# Antibody substitutions against elongation factor P

The target was translation elongation factor P, or a domain of it: MTLWNGQPIAVTPPNFVELEIIETDPGLKGDTAGTGGKPATLSTGAVVKVPLFVQIGEVIKVDTRSGEYVSRVK

The starting antibody Fv, numbered sequentially along each chain: VH: QVQLVQSGAEVRKPGASTKVSCKASGYNFLRGYSHWVRQAPGQGLEWMGIIRLLSGRTTYAQKLQGRVTMTRDTSTSTVYMELSSLRSEDTAVYYCARERVRRSGGHQAMEYWGQGTLVTVSS VL: QSVLTQPSSVSGTPGQRVTISCSGSSSNIGSRNVNWYQQLPGTAPKLLIYGDDERPSGVPDRFSGSKSGTSASLAISGLQSEDEADYYCAAIDSSLGGWVFGGGTKLTVL

This is the structural model for those sequences.
């Protein structure tokens, strides 16, 4: 909630957020069966689908509108 | 400092079970995986499986499927490996191991190791 | 029979550079990180190389890893008597659904 001239204005989340992965599979399952990824639990508790190469401890960029994985963060 | 301290050596008869413990300290226990790896006398390392510490979900080596069970107790920061229907070829040193979780990931590498637990299966 | 093939032994003299090979397949080394472990007699393994070529803190830079195709190599330069140990490569294997270790290489320092 952002205020300007004493009135509340809409809080606009950033287009992307950077969040740490706190649990995901090590990528043992090679069969995608058309799924194309694995679940990962973020530091917020949210679960997103990530590529199989993504590991615990990495920080990823997530699109705040779609809730989807975008990229790893260096 | 991260430490993994394992339970003491055991002697078992064929057909029995063994349960080895591994207590972690100096690290966020729920972060990452715990591995179990064994080494028969004079032999190489053999991966037995992992447990995902946050969820408790496991993946076992195909060779051991049906005989191995891995669990964890989050209140004591301890993981367990139980191997049933023991045979003489199960005589080995059993190690627990864990990743160091870096911002670049854990790289699927076993950086922290317990001291090992000798389990002898003798008739 | 190891999925990852290593020579059973290698030897060198102090100051030499030695290499230890690790041969795998597209289901492991060809697509996954290779890690190397040193095991001194009577001790637990110690991580030596992770992520194909990275060293954990405390591992001297005379140890180096590399990977090409489905093969990996550990190089030890400036060989020292304390390097006498067993060395294992390891990777995830996607067809087995788990980690695999090479059979191990005994390094003897002459």
């Amino acid at each position: 909630m952002t205020l300007w001239n004493g009135q509340p204005i809409a809080v606009t989340p950033p287009n992307f957020v950077e969040l740490e992965i706190i649990e995901t599979d090590p990528g043992l399952k090679g069969d995608t069966a058309g799924t194309g990824g694995k679940p990962a639990t973020l530091s917020t508790g949210a679960v997103v689908k990530v590529p199989l190469f993504v590991q615990i401890g990495e920080v990823i960029k997530v699109d705040t509108r779609s809730g989807e994985y975008v990229s790893r963060v260096k | 400092q991260v430490q993994l301290v394992q339970s003491g050596a055991e002697v078992r008869k064929p057909g029995a079970s063994t349960k080895v413990s591994c207590k972690a300290s100096g690290y966020n226990f729920l972060r990452g995986y715990s591995h179990w790896v064994r080494q028969a006398p004079g032999q190489g390392l053999e991966w037995m499986g992992i447990i995902r510490l946050l969820s408790g979900r496991t993946t076992y080596a195909q060779k051991l499927q049906g005989r191995v069970t891995m669990t964890r107790d989050t209140s004591t920061s301890t993981v367990y490996m139980e191997l049933s229907s023991l045979r003489s070829e199960d005589t080995a040193v059993y190690y627990c191991a864990r990743e160091r979780v870096r911002r670049s990931g854990g790289h699927q590498a076993m950086e922290y190791w317990g001291q090992g637990t000798l389990v002898t299966v003798s008739s | 029979q190891s999925v990852l093939t290593q020579p059973s032994s290698v030897s060198g003299t102090p100051g030499q550079r030695v290499t230890i090979s690790c041969s795998g397949s597209s289901s492991n080394i060809g697509s996954r990180n290779v890690n190397w472990y040193q095991q001194l007699p009577g001790t637990a393994p110690k991580l030596l190389i992770y992520g194909d070529d990275e060293r954990p803190s405390g591992v001297p830079d005379r140890f180096s890893g590399s990977k090409s195709g489905t093969s990996a190599s550990l190089a030890i330069s400036g060989l020292q008597s304390e390097d006498e140990a067993d060395y294992y490569c390891a990777a995830i294997d996607s067809s087995l659904g788990g980690w695999v270790f090479g059979g191990g290489t005994k390094l003897t320092v002459l």

All structures and effects described here were computationally predicted, not measured.

## CDR-L3, CDR-H1 and the target's T24–K29 loop

The first variant was L:S94→Y in CDR-L3, where the serine had no lasting contact with the target. (H: and L: mark the antibody's heavy and light chains; unprefixed residues are the target's.) Predicted binding improved, and the variant became the incumbent, the best design so far. The tyrosine lay against L28 and K29, and its backbone hydrogen-bonded to that of K29. L:I92 gained contact with P26, while H:T59 and L:W99 lost L28. Engaging this stretch of the loop probably outweighed those losses.

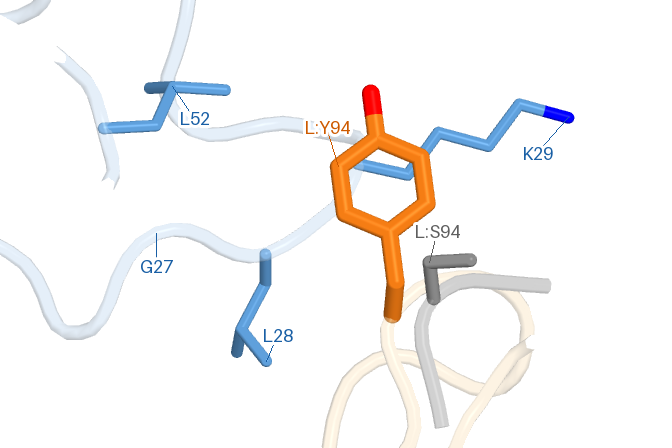
L:S94→Y beside G27, L28 and K29, with the old side chain gray, the new one orange and target residues blue. In every panel, a dashed line is a polar contact in that particular model; only those that persist from model to model count as bonds in the text.

H:Y33→L replaced a CDR-H1 tyrosine that hydrogen-bonded to the T24 backbone and rested against P26 and I56. With leucine in place, predicted binding fell sharply. Only the I56 contact survived, probably because leucine has neither a hydrogen-bonding group nor a broad ring to lay against proline.

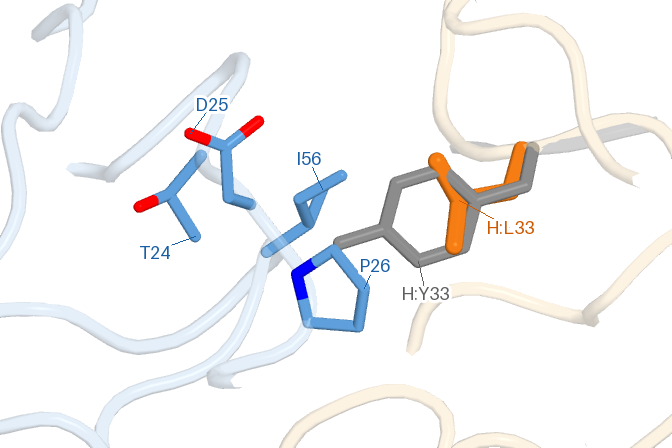
H:Y33→L with T24, D25, P26 and I56.

## The heavy-chain loops around I56 and V59

H:L54→T/H:R103→Y/L:Y94→I changed the residues touching I22 and E23 from CDR-H2, V59 from CDR-H3, and L28 and K29 from CDR-L3. In the model, this combination severely impaired binding. The antibody could not be placed reliably on the target, so neither new contacts nor individual blame could be assigned.

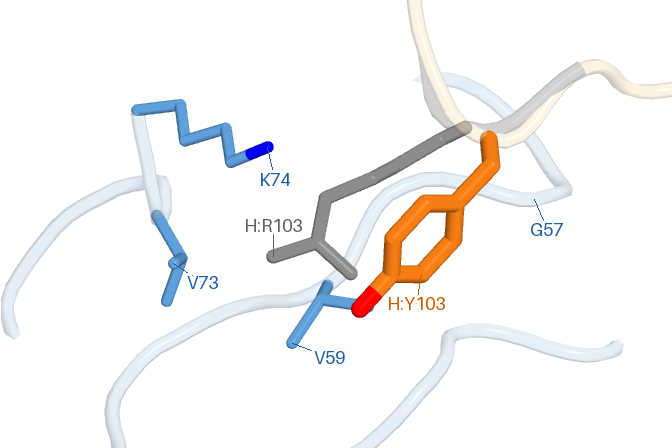
H:R103→Y, laid onto the incumbent's pose, with G57, V59, V73 and K74.

H:R103→I altered only the arginine that lay against V59. I read the prediction as a large loss for binding. Again the position of the antibody was uncertain. A short, branched hydrocarbon apparently could not supply arginine's reach or charge, which hinted that losing this residue had also hurt the preceding variant.

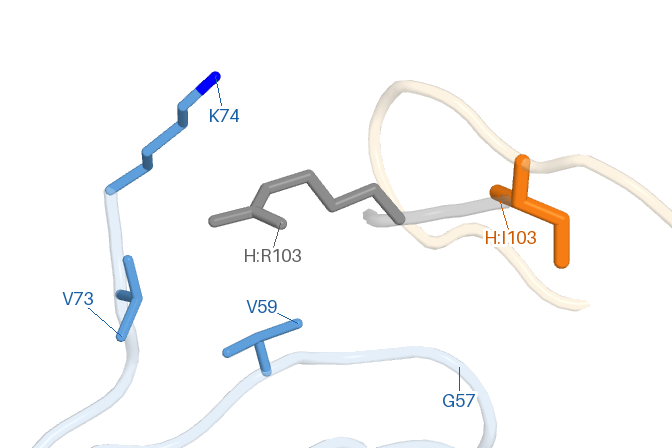
H:R103→I, laid onto the incumbent's pose, with G57, V59, V73 and K74.

H:Y33→H put a smaller ring in place of the tyrosine touching T24, P26 and I56. Here, predicted binding suffered. Histidine kept all these contacts, including the hydrogen bond. Around it, H:R52 gained packing with D25 and H:T59 with L28, but H:I50 lost P26 and L:I92 lost both P26 and L28. A polar ring seemed to preserve more than leucine had, without matching tyrosine's fit.

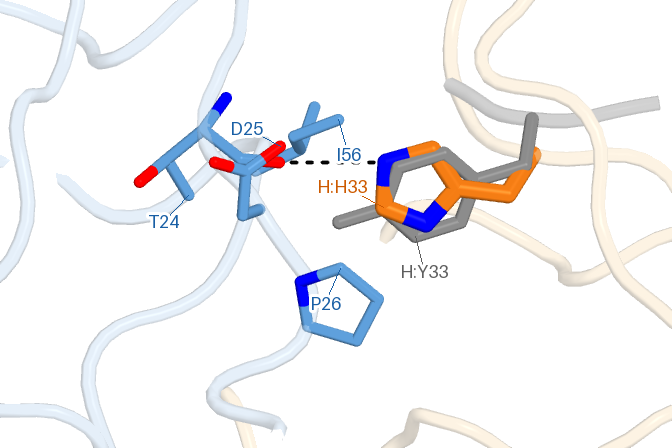
H:Y33→H with T24, D25, P26 and I56.

H:V101→F enlarged a CDR-H3 residue that sat against I56. With this substitution, modeled binding fell. Phenylalanine touched both I56 and G57, but H:R103 lost V59, suggesting that the ring gained its extra contact at the expense of a more useful one.

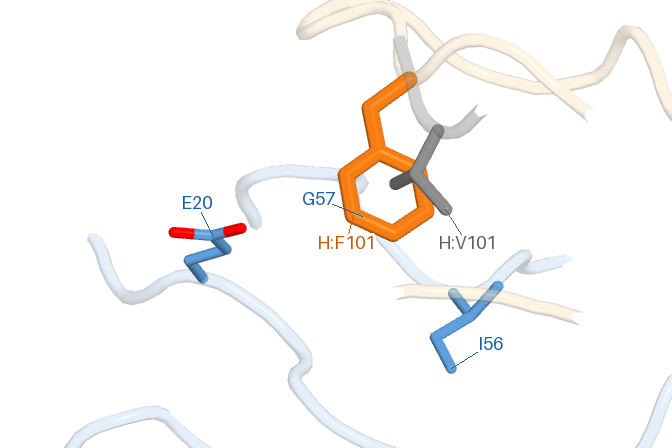
H:V101→F with E20, I56 and G57.

## The loops facing I22 through G30

The next variant was H:L30→T/H:G32→A/L:Y94→G. In CDR-H1, H:L30 had no persistent contact and H:G32 only grazed I56, while L:Y94 held L28 and K29. The combination appeared to enhance binding in the model and became the incumbent.

H:T30 brushed I22, H:A32 still grazed I56, and L:G94 formed a backbone-to-backbone hydrogen bond with G30. Packing appeared between H:R31 and I22, framework residue H:W47 and L28, and H:R52 and E23. Meanwhile H:R57 lost its salt bridge to D25, and H:G106 and H:H107 lost their backbone bonds to Q55. The interface seemed to have resettled, and no single substitution could take the credit. Tyrosine and glycine at L:94 both bonded to the loop's backbone, which may have mattered more than the ring.

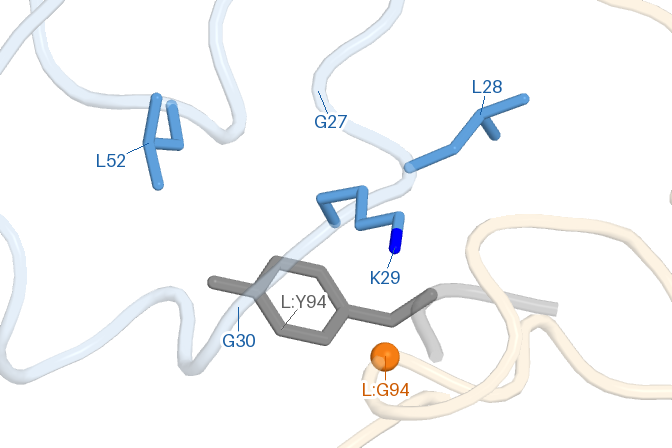
L:Y94→G with G27, L28, K29 and G30.

H:L54→M exchanged the leucine nestled against I22 and E23 for an unbranched side chain. The prediction counted this as a loss for binding. Methionine only skimmed those residues, and a new backbone hydrogen bond from L:S95 to K29 did not compensate. Leucine's shape probably mattered beyond its hydrophobicity.

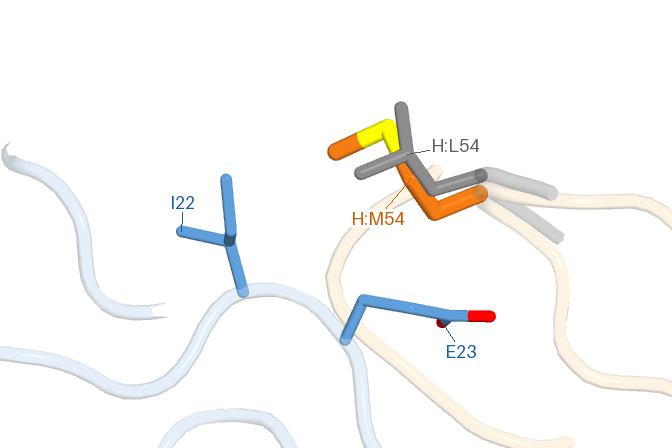
H:L54→M with I22 and E23.

H:R52→N shortened a CDR-H2 arginine that lay along E23, D25 and P26, formed salt bridges with both acids and hydrogen-bonded to the T24 backbone. Predicted binding suffered badly. Asparagine hydrogen-bonded to E23 and T24, and H:Y33 gained a bond to the D25 backbone, but the salt bridges and packing at H:52 were gone. H:L54 also lost I22 and E23, and H:S55 lost a hydrogen bond to E23. A small polar residue may have left too little bulk to seat CDR-H2.

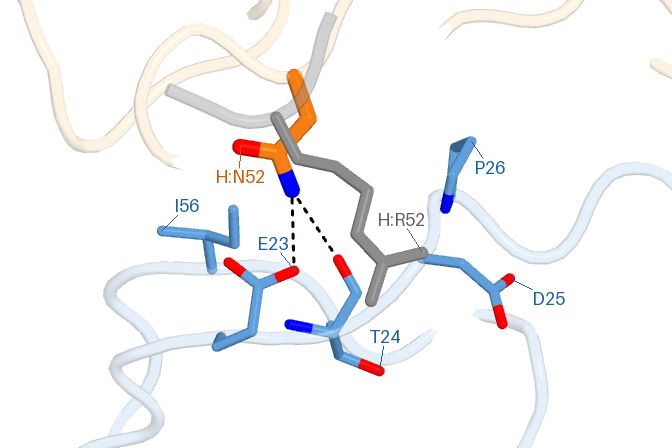
H:R52→N with E23, T24, D25 and P26.

## CDR-H3 and the target's Q55 and C-terminus

H:S104→N changed a CDR-H3 serine that touched the target's terminal K74. With asparagine there, computed binding dropped. The residue no longer kept any regular contact, and losing K74 was the likeliest cause.

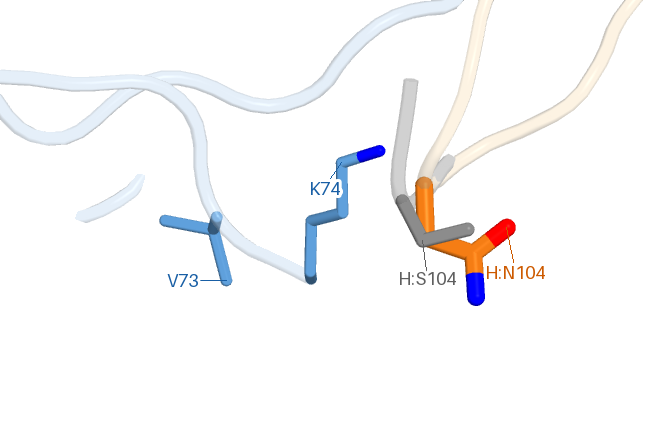
H:S104→N with V73 and K74.

H:Y33→T/H:R102→S/H:S104→D came next. In this incumbent, H:Y33 hydrogen-bonded to Q55 and the T24 backbone and lay against D25, P26, Q55 and I56. H:R102 brushed G57 and E58, and H:S104 touched K74. The modeled variant appeared to impair binding greatly. H:S102 and H:D104 kept their predecessors' contacts and H:G105 gained a backbone bond to R72, but H:T33 merely grazed I56. Loss of the tyrosine was the leading suspect, although it was not isolated here.

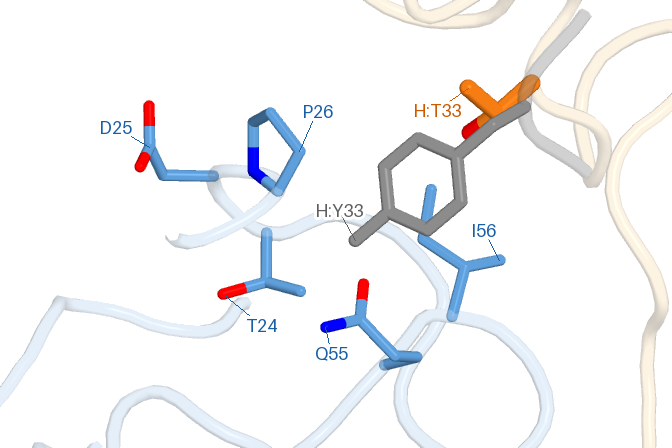
H:Y33→T with T24, D25, P26, Q55 and I56.

H:Q108→S trimmed a CDR-H3 glutamine that hydrogen-bonded to the P26 backbone and both bonded to and leaned on Q55. I took the computed result as a loss for binding. Serine retained only the hydrogen bond to Q55, and was presumably too short to bridge the two target loops.

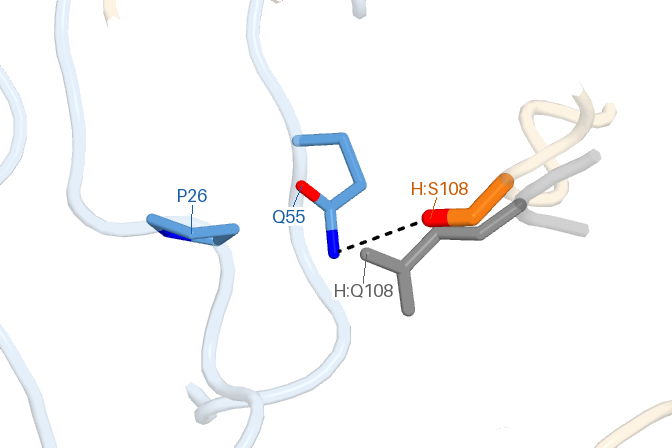
H:Q108→S with P26 and Q55.

H:G105→R added a long, charged side chain where glycine lightly touched E58 and R72. Binding was predicted to suffer. Arginine touched the same residues just as lightly and formed no salt bridge with E58. The contacts did not explain the result, though lost glycine flexibility or repulsion from R72 could have contributed.

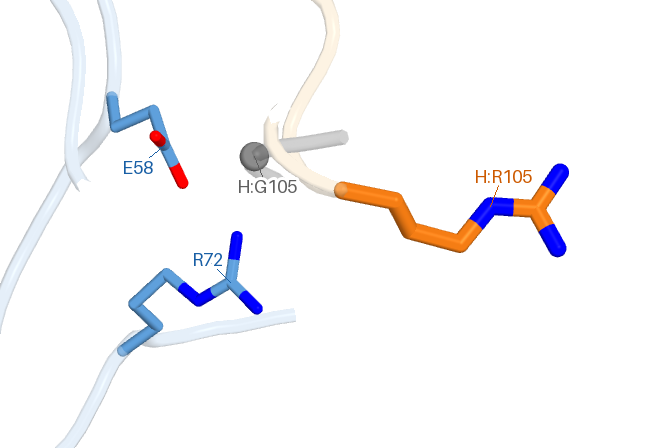
H:G105→R with E58 and R72.

## CDR-H1, its neighbors and the target's acidic residues

H:R31→T replaced a CDR-H1 arginine that formed a salt bridge with E20 and rested on I22. With threonine in place, predicted binding fell. The I22 contact remained while the salt bridge disappeared, pointing to the charge pair as the useful feature.

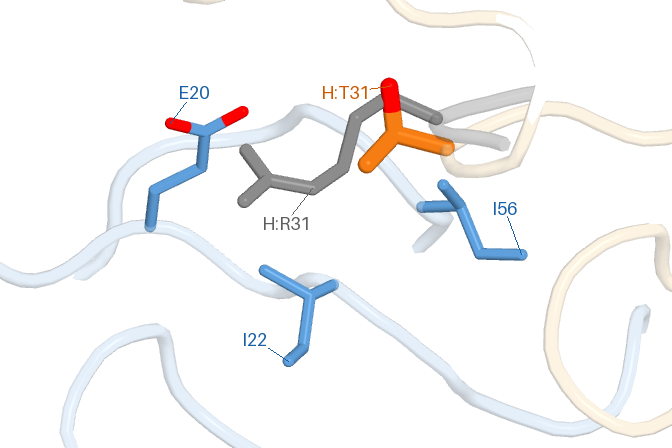
H:R31→T with E20, I22 and I56.

H:S34→M changed a CDR-H1 residue with no sustained target contact. In the model it enhanced binding, and the variant became the incumbent. Methionine did not engage the target either, so contacts offered no explanation. This position usually faces into the antibody domain, where a larger hydrophobic residue might have steadied the loop carrying H:Y33.

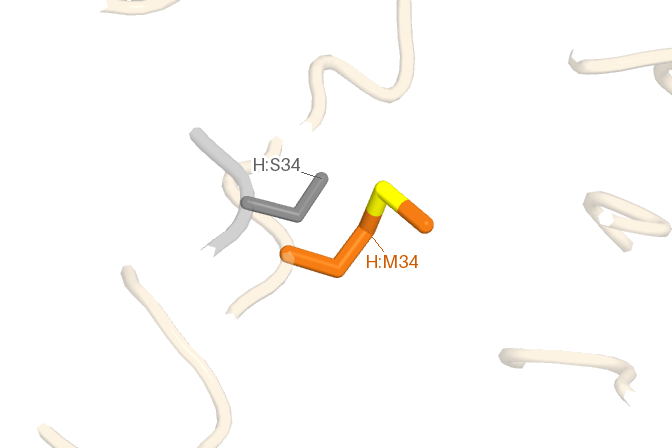
H:S34→M, with no target residue close enough to be drawn.

H:Y33→M/H:R103→D/H:G106→Y altered CDR-H1 and CDR-H3 together. H:Y33 touched E23, P26 and I56 and bonded to the T24 backbone. H:R103 by now formed a salt bridge with E20, lay against V59 and shared a backbone hydrogen bond with it, while H:G106 skimmed Q55 and R72. By prediction, the variant was a large loss for binding.

H:M33 kept only P26 and I56, and H:D103 just brushed G57 and E58. H:Y106 made a backbone bond to Q55 and H:R52 gained P26, but the H:R52 salt bridge to E23 and the H:Q108 bond to Q55 were lost. Removing the tyrosine and reversing a charge near E20 were both plausible causes that could not be separated.

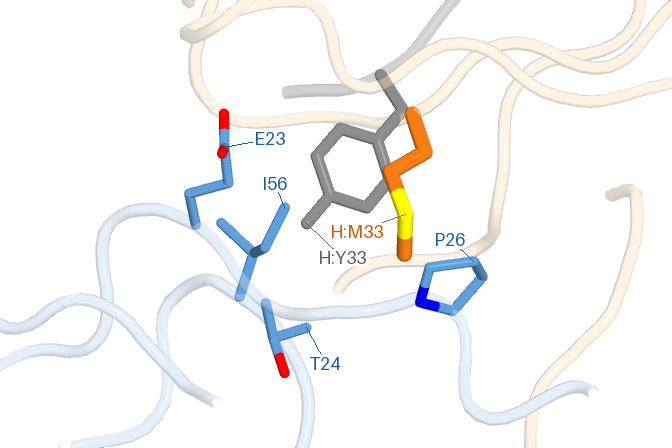
H:Y33→M with E23, T24, P26 and I56.

H:R52→L removed the charge from an arginine that lay along E23 and D25 and formed salt bridges with both. Predicted binding was essentially unaffected, and the incumbent stayed. Leucine made no salt bridges but fitted against E23 and P26. Set beside the asparagine result, this suggested that nonpolar packing could stand in for charge here.

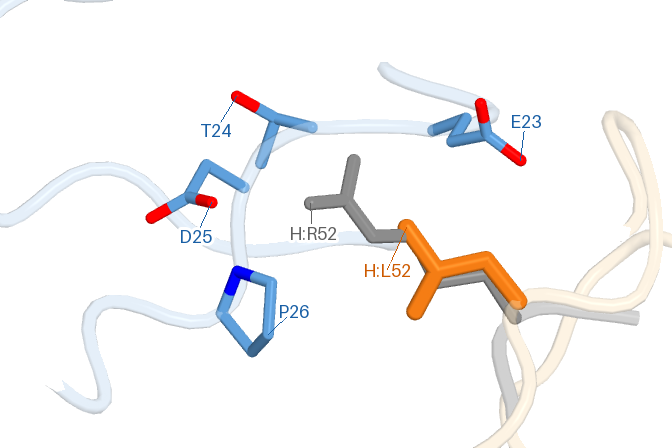
H:R52→L with E23, T24, D25 and P26.

## What the target wants from a binder

The best design carried H:L30→T/H:G32→A/H:S34→M/L:S94→G. It had a confidently modeled interface and was predicted to bind far better than the starting antibody.

Its sequence was: VH: QVQLVQSGAEVRKPGASTKVSCKASGYNFTRAYMHWVRQAPGQGLEWMGIIRLLSGRTTYAQKLQGRVTMTRDTSTSTVYMELSSLRSEDTAVYYCARERVRRSGGHQAMEYWGQGTLVTVSS VL: QSVLTQPSSVSGTPGQRVTISCSGSSSNIGSRNVNWYQQLPGTAPKLLIYGDDERPSGVPDRFSGSKSGTSASLAISGLQSEDEADYYCAAIDGSLGGWVFGGGTKLTVL

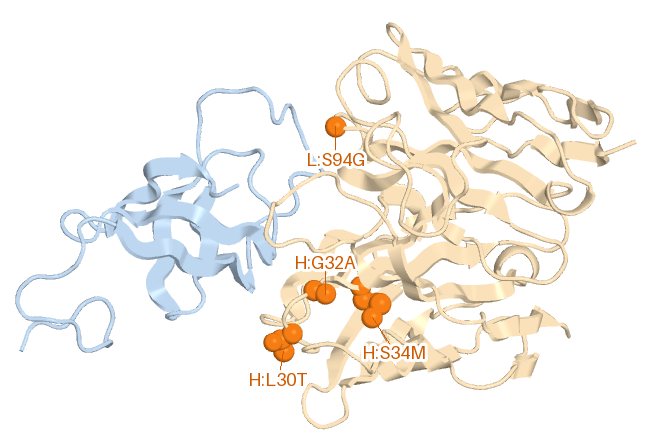
The final complex, with the target pale blue, the antibody pale orange and side chains that differ from the start as orange spheres.

The predictions favored tyrosine at H:33, with its ring against P26 and I56 and a hydrogen bond to the T24 backbone. They favored arginines at H:31 and H:103 to meet E20, the latter also holding V59. Leucine at H:54 suited I22 and E23, and glutamine at H:108 had the length to link P26 with Q55. H:52 seemed to need a side chain that packed well beside E23, whether arginine or leucine.

Small residues were preferred in parts of CDR-H3, namely valine at H:101, serine at H:104 and glycine at H:105. At the other end of the site, H:W47, H:T59 and L:I92 covered L28, while L:94 bonded to the loop backbone. Methionine was favored over serine at H:34 despite making no target contact.

Above all, the predictions argued against replacing H:Y33 or H:R103 and against a small polar residue at H:52. They also discouraged adding bulk to CDR-H3 merely to reach more of the target.